Scientist: The target is an excisionase-family DNA-binding protein from Hyphomicrobiales, possibly just one domain of it. The site is a mostly helical surface with arginines along it and in the neighbouring loops and strands.

Target sequence: MQREPETSKAYEIIPFVQRPSCTVREACAATGLSRTTIYEAIAARALVSKTVGRRRLINVPSLLSLVGAK

Starting antibody Fv: VH: QVQLVQSGAEVKKPGSSVKVSCKASGGSSRIQYISWVRQAPGQGLEWMGGILLNLGPGNYAQKFQGRVTITADESTSTAYMELSSLRSEDTAVYYCARTSVSLDEDPDYATYYIEIWGQGTTVTVSS VL: QSALTQPASVSASPGQSITISCTGTSSFELFFGDVSWYQQHPGKAPKLLIFDTSKRHSGVSHRFSGSKSGNTASLTISGLQAEDEADYYCASFDSDDDNVFGTGTKVTVL

Predicted complex (target, then binder):
């Protein structure tokens, strides 16, 4: 069940490491890896993602595992 | 430019295994995604799996799960594909190939394509 | 379950133009994806012609062009020449990022 916060002060920001997914831009920012590296890791299944239309969502646990953040 | 050089042709008996090597030379990038594609006589191209040379382990097409092992040796820039429990229908040319990424202005979109192919390794499975 | 459908063969005379289709199936649709095209002469490895649906790889003749409309990508060869006689494959990646090849098209120059 998903619920949008009504005001910015009333909601909590989910810490990155607890999020189920992120964008490629967020993955690059969080890890320092290049976009090319992220996409190559996805192609080799070292990084788990799913594409819906043209949107790609990266599995955060797999990203953390890739960079050794346990 | 990057070149992919594969090991020589092999003749194998049913039930045995084959291991094909693919050495990447040239190019400036340390990260290379090497994939494996086979082609049976008179048939089309069939993707088998791939590996990042510096970030194992490999990944495999569902059809080949349990029979194929794809490995890499980063120090020699060499990828390996080993196919076990060979059958006559595994007779094919096995290509290694470098998959490249084309980046879009949208950072959340990119495409893949095979830029460079190895020369192919013929594997014949016969009794 | 993931296949791209191509005509089995296409033939034309030198100087004519041909178009090779590459159509997604219900289990693998091309509406939001891009394709690449490969040429393979007998006994040789495939060679990249087109990536990102319409971009020619370095050194590829401008006689080759690619496009996509909806669920169908197309490779057009204008000014057909004898050396264009080869097998042609489209390819893409499915939603699981597995590489998917088309069924292949044999082009014959009459």

Colleague: All structures and binding effects here are predictions, not experimental findings. Numbering runs sequentially along each chain. Antibody residues are marked heavy or light, and their partners belong to the target. Each mutant is compared with the template, the best design so far.

Scientist: What does light D97E do? In CDR-L3, that aspartate forms a salt bridge with target R56.

Colleague: It comes out ahead in the prediction and becomes the template. The glutamate only grazes R45, while heavy D108 gains packing against R55 and R56. Some contacts go, including light D98's salt bridge with R45. The longer side chain may help by rearranging its neighbours.

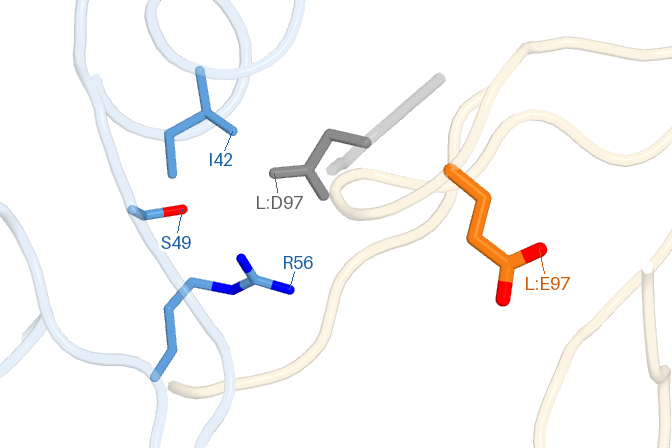
Light D97E is shown near target I42, S49 and R56, with the old side chain gray, the new one orange and target residues blue. These views use one predicted model apiece and draw its polar contacts as dashes; the discussion ignores those that don't recur across predictions.

Scientist: And light D96N? In this template, the aspartate hydrogen-bonds to T51 and pairs with R56.

Colleague: It is predicted to bind more tightly, so we keep it. Light N96 hydrogen-bonds to R45 through its backbone. Heavy P57 now packs on R45, heavy G58 makes a backbone-to-backbone bond with A44, and light E97 meets I42. A neutral amide perhaps lets both chains sit better here.

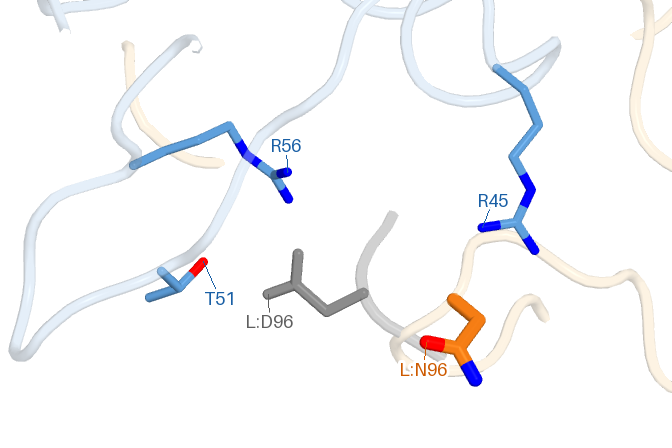
Light D96N is shown with target R45, T51 and R56.

Scientist: What about heavy L55F + P107D + Y112M with light T53V? Heavy L55 touches L66. In CDR-H3, P107 packs on R25 and R35 and bonds to Y39 through its backbone, while Y112 packs on Y39 and A43 and bonds to the Y39 backbone. Light T53 has no stable contact.

Colleague: It falls far behind in the prediction, with no reliable binding arrangement. Losing a rigid proline and an aromatic ring could unsettle CDR-H3, but the mutations' effects cannot be separated.

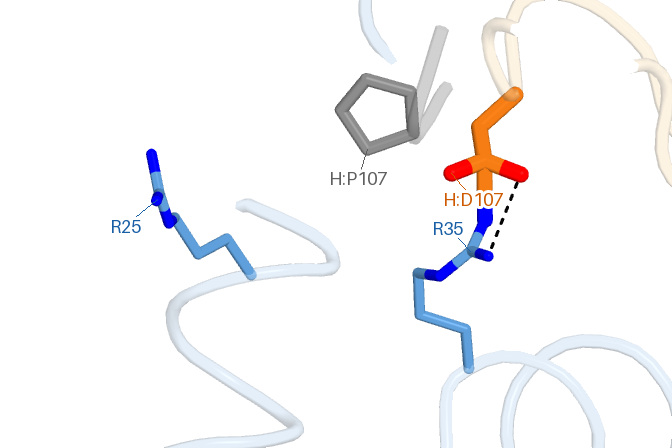
Heavy P107D is shown with target R25 and R35.

Scientist: Light N96 reaches R45 through its backbone. What happens with N96G?

Colleague: The predicted effect is strongly negative. That bond survives and light S95 gains one to R56, but the heavy P57, heavy G58 and light E97 contacts that arrived with asparagine vanish. Glycine's flexibility may undo a useful loop shape.

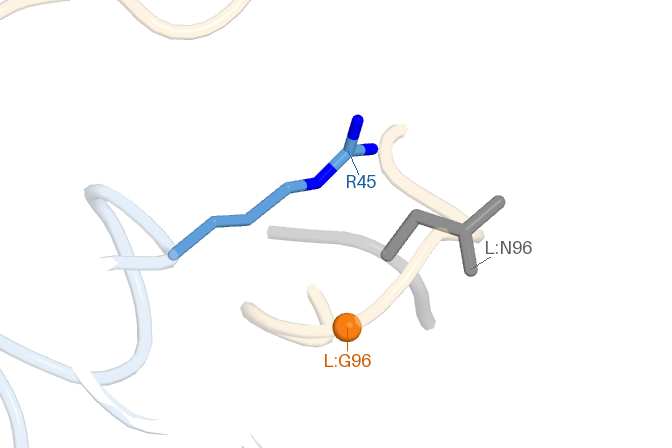
Light N96G is shown with target R45.

Scientist: Take heavy L103E + D108Y + Y109R + Y112S. L103 lies against R35, and D108 packs on R55 and R56, forming a salt bridge with R55. The D108 and Y109 backbones bond to Y39, and Y112 covers Y39 and A43.

Colleague: It is predicted to bind much more weakly, and its placement is uncertain. Removing an acid and adding an arginine near target arginines could be costly, as could losing the heavy Y112 ring.

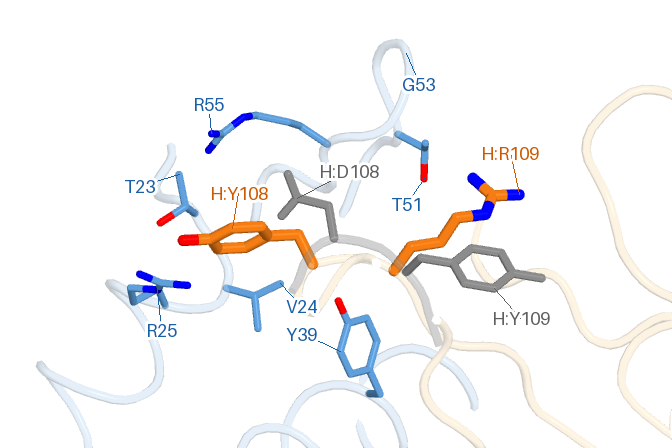
Heavy D108Y + Y109R is shown with target residues including Y39, G53 and R55.

Scientist: How about heavy D106E + Y109F + Y112F with light N96L? Heavy D106 just brushes R35, both tyrosines hydrogen-bond with Y39, and light N96 bonds to R45.

Colleague: This comes out far behind in the prediction, without a dependable pose. Phenylalanine lacks the hydroxyl that heavy Y112 offers the Y39 backbone, and leucine removes the light N96 amide. Either might matter, but neither is isolated.

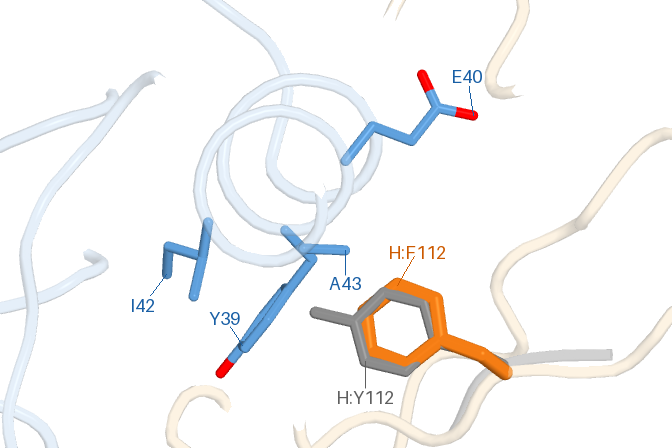
Heavy Y112F is shown with target Y39, E40, I42 and A43.

Scientist: In CDR-H2, heavy P57 rests against R45. What does P57S do?

Colleague: The prediction is essentially unchanged, so the template stays. Serine packs on A46 and hydrogen-bonds to the A44 and A46 backbones. Heavy L52 gains contact with A44, while heavy Y33 loses E40. The gains and losses seem to cancel.

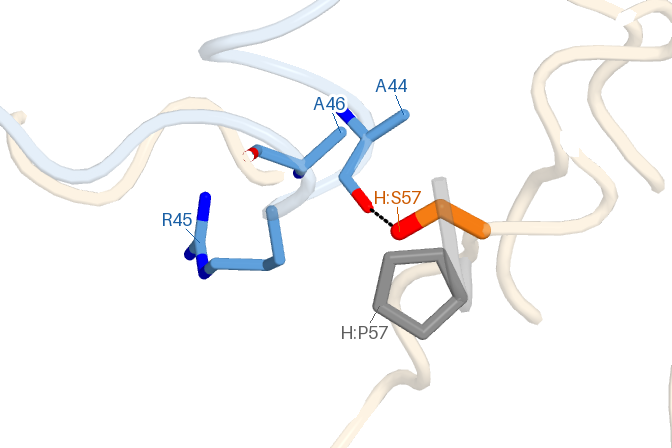
Heavy P57S is shown with target A44, R45 and A46.

Scientist: And heavy N59Q + V101Y + A110Y + Y112T? N59 bonds to the A43 backbone and touches A44 and R45. V101 packs on T36 and Y39, A110 on Y39, and Y112 on Y39 and A43.

Colleague: The predicted effect is large and negative, and no convincing complex emerges. Tyrosines may crowd the places where small side chains meet Y39, though the other mutations could also contribute.

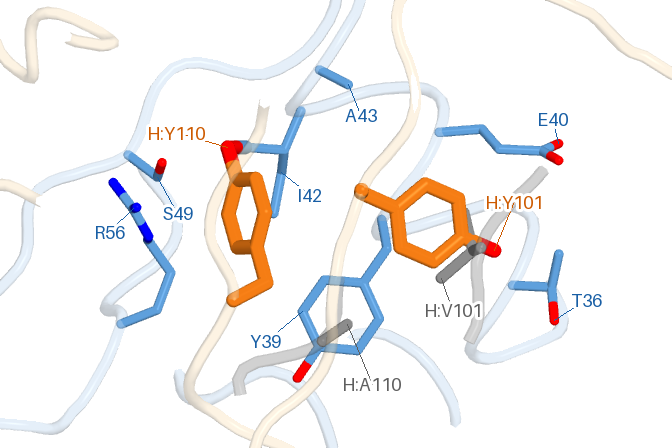
Heavy V101Y + A110Y is shown with target residues including T36, Y39 and A43.

Scientist: Heavy G58 bonds backbone to backbone with A44. What about G58A?

Colleague: It comes out behind in the prediction. Alanine loses the bond and hardly reaches A44, and heavy P57 leaves R45, although heavy I31 gains T37. Glycine probably permits a close approach or backbone turn that a methyl group hinders.

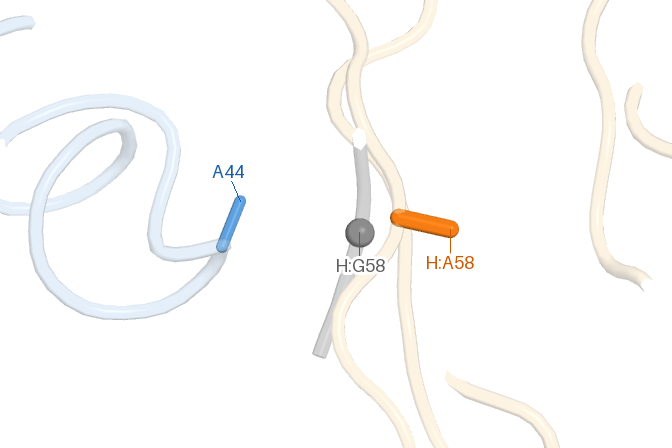
Heavy G58A is shown with target A44.

Scientist: What of heavy V101P, where valine sits against T36 and Y39?

Colleague: It is predicted to bind far more weakly. Proline keeps those contacts and adds E40, but heavy D108 leaves R55 and R56 and bonds to the V24 backbone. Proline's restricted backbone may redirect CDR-H3, so local packing gains can hide a cost further along.

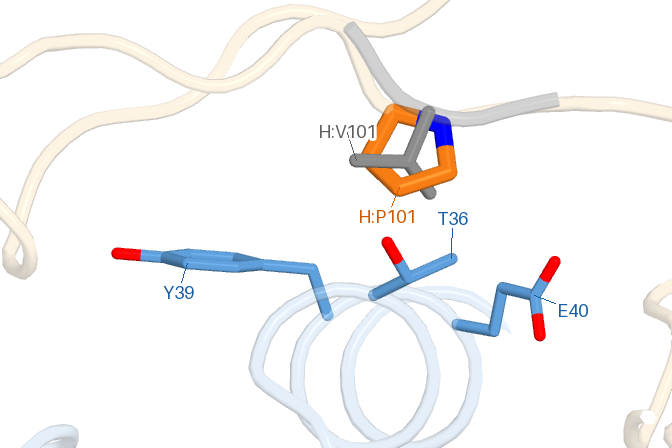
Heavy V101P is shown with target T36, Y39 and E40.

Scientist: And heavy D108I? The aspartate has its backbone bond to Y39, packing on R55 and R56, and the R55 salt bridge.

Colleague: That mutation alone puts it far behind in the prediction, with no trustworthy pose. A branched hydrocarbon cannot pair with arginine, which suggests this spot favors a small, acidic side chain.

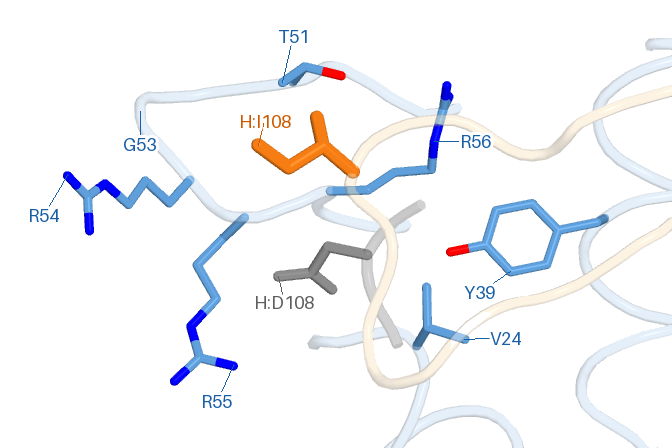
Heavy D108I is shown with target residues including Y39, R54, R55 and R56.

Scientist: Consider heavy L55F + P57A + T99L with light D98N. Heavy L55 packs on L66, P57 packs on R45, and T99 skims E40. Light D98 has a salt bridge with R45 in this template.

Colleague: The predicted effect is positive, and this becomes the template. Heavy F55 stays against L66, A57 packs on A46, L99 lightly touches E40 and A43, and L52 gains A44. Light N98 has no lasting contact, light E97 loses a salt bridge with R56, and heavy N59 loses its bond to A43. Better nonpolar packing may outweigh those losses, but no single mutation can take the credit.

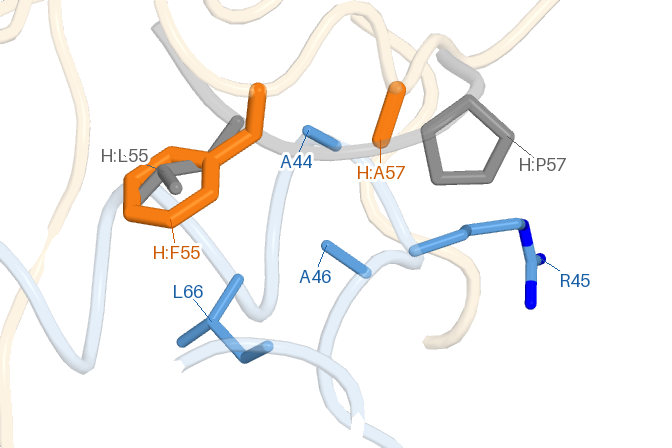
Heavy L55F + P57A is shown with target A44, R45, A46 and L66.

Scientist: What does light G33L do? That CDR-L1 glycine has no consistent target contact.

Colleague: The predicted effect is neutral, and we keep the template. Leucine also stays clear of the target. Heavy Y33 and N59 gain bonds to the A43 backbone, with no evident benefit.

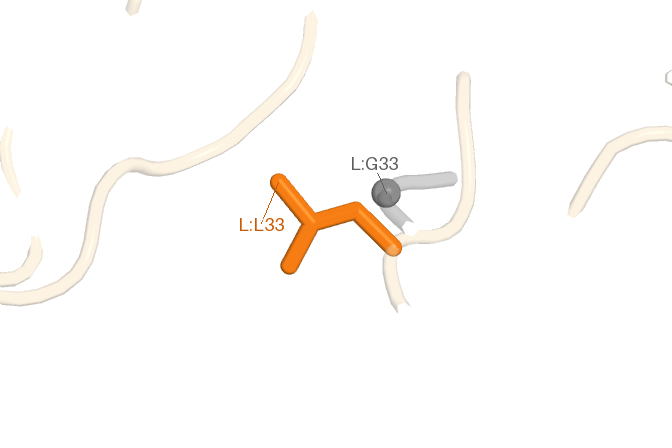
Light G33L is shown with no target residue close enough to draw.

Scientist: How does heavy L52R + N59L + L103V + Y109F fare? L52 packs on E40, A41 and A44, and N59 now bonds to R45. L103 touches R35 and Y39, and the Y109 backbone bonds to Y39.

Colleague: It is predicted to bind much more weakly, with no clear docking position. Arginine may fit poorly against the alanines despite nearby E40, and leucine lacks asparagine's hydrogen-bonding amide. The cause remains unresolved.

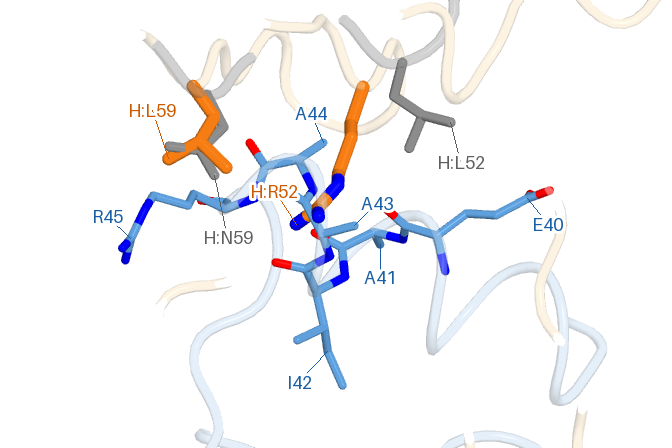
Heavy L52R + N59L, laid onto the earlier design's pose, is shown with target E40 through R45.

Scientist: And heavy F55Y + G58A + Y109F + A110L? F55 touches L66, G58 bonds to A44, Y109 bonds to Y39, and A110 packs on Y39.

Colleague: It lands far behind in the prediction, and its pose is unreliable. Heavy G58A is already unfavorable alone on an earlier template, and extra bulk against Y39 might add to the cost.

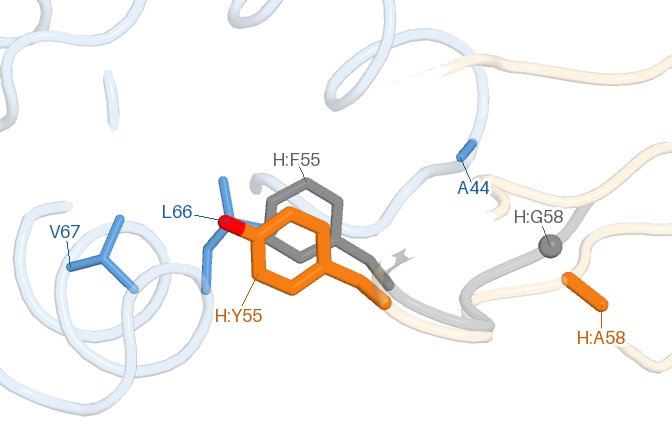
Heavy F55Y + G58A is shown with target A44, L66 and V67.

Scientist: What about heavy Y112L alone? The tyrosine packs on Y39 and A43 and bonds to the Y39 backbone.

Colleague: The predicted effect is negative. Leucine makes only glancing contact with both and loses the hydrogen bond. Tyrosine's reach, flat ring and hydroxyl apparently supply more than hydrophobicity does.

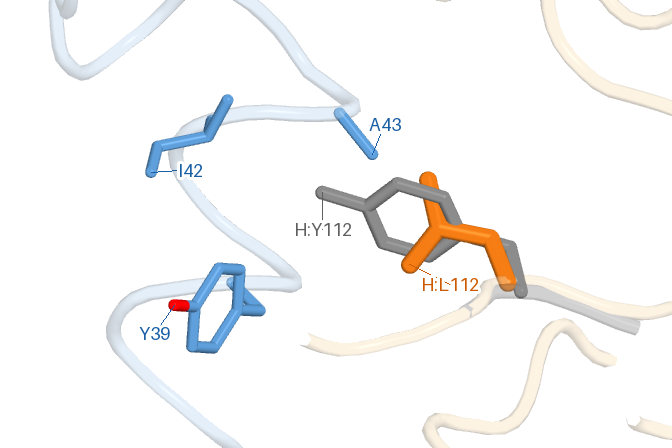
Heavy Y112L is shown with target Y39, I42 and A43.

Scientist: Which design is best overall?

Colleague: The one with heavy L55F + P57A + T99L and light D96N + D97E + D98N. It comes out far ahead of the start in the prediction, with moderate confidence in its interface.

Final sequences: VH: QVQLVQSGAEVKKPGSSVKVSCKASGGSSRIQYISWVRQAPGQGLEWMGGILLNFGAGNYAQKFQGRVTITADESTSTAYMELSSLRSEDTAVYYCARLSVSLDEDPDYATYYIEIWGQGTTVTVSS VL: QSALTQPASVSASPGQSITISCTGTSSFELFFGDVSWYQQHPGKAPKLLIFDTSKRHSGVSHRFSGSKSGNTASLTISGLQAEDEADYYCASFDSNENNVFGTGTKVTVL

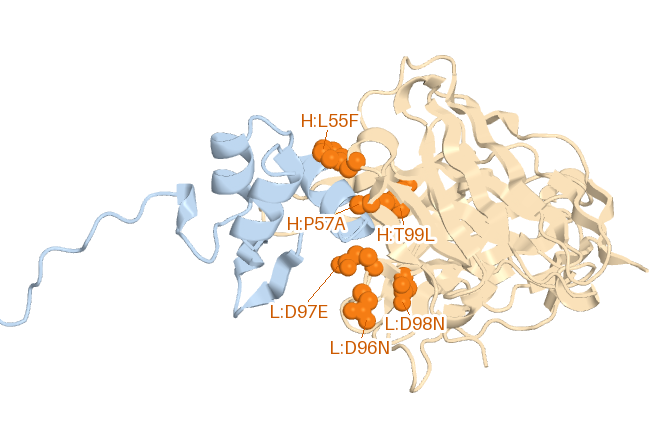
The final complex is shown with the target pale blue, the binder pale orange and side chains differing from the start as orange spheres.

Scientist: So what does this target want from a binder?

Colleague: The predictions favor a CDR-H3 fitted around target Y39, with valine at heavy 101, tyrosine at 112, backbone bonds from 107 through 109, and aspartate at 108 beside R55 and R56. Heavy P107 and the small A110 also belong to this fit, though neither is changed alone.

In CDR-H2, they favor glycine at heavy 58 against A44, with nonpolar L52 on the helix and F55 on L66, while position 57 is more tolerant. In CDR-L3, they prefer asparagine at light 96 by R45 and glutamate at 97, which ends up against I42 and A43.

They disfavor proline at heavy 101, isoleucine at 108, leucine at 112, alanine at 58 and glycine at light 96, as well as changing several contacts around Y39 together. Despite the target's many arginines, some salt bridges appear expendable, so the predictions favor preserving loop shape and packing over simply adding acids.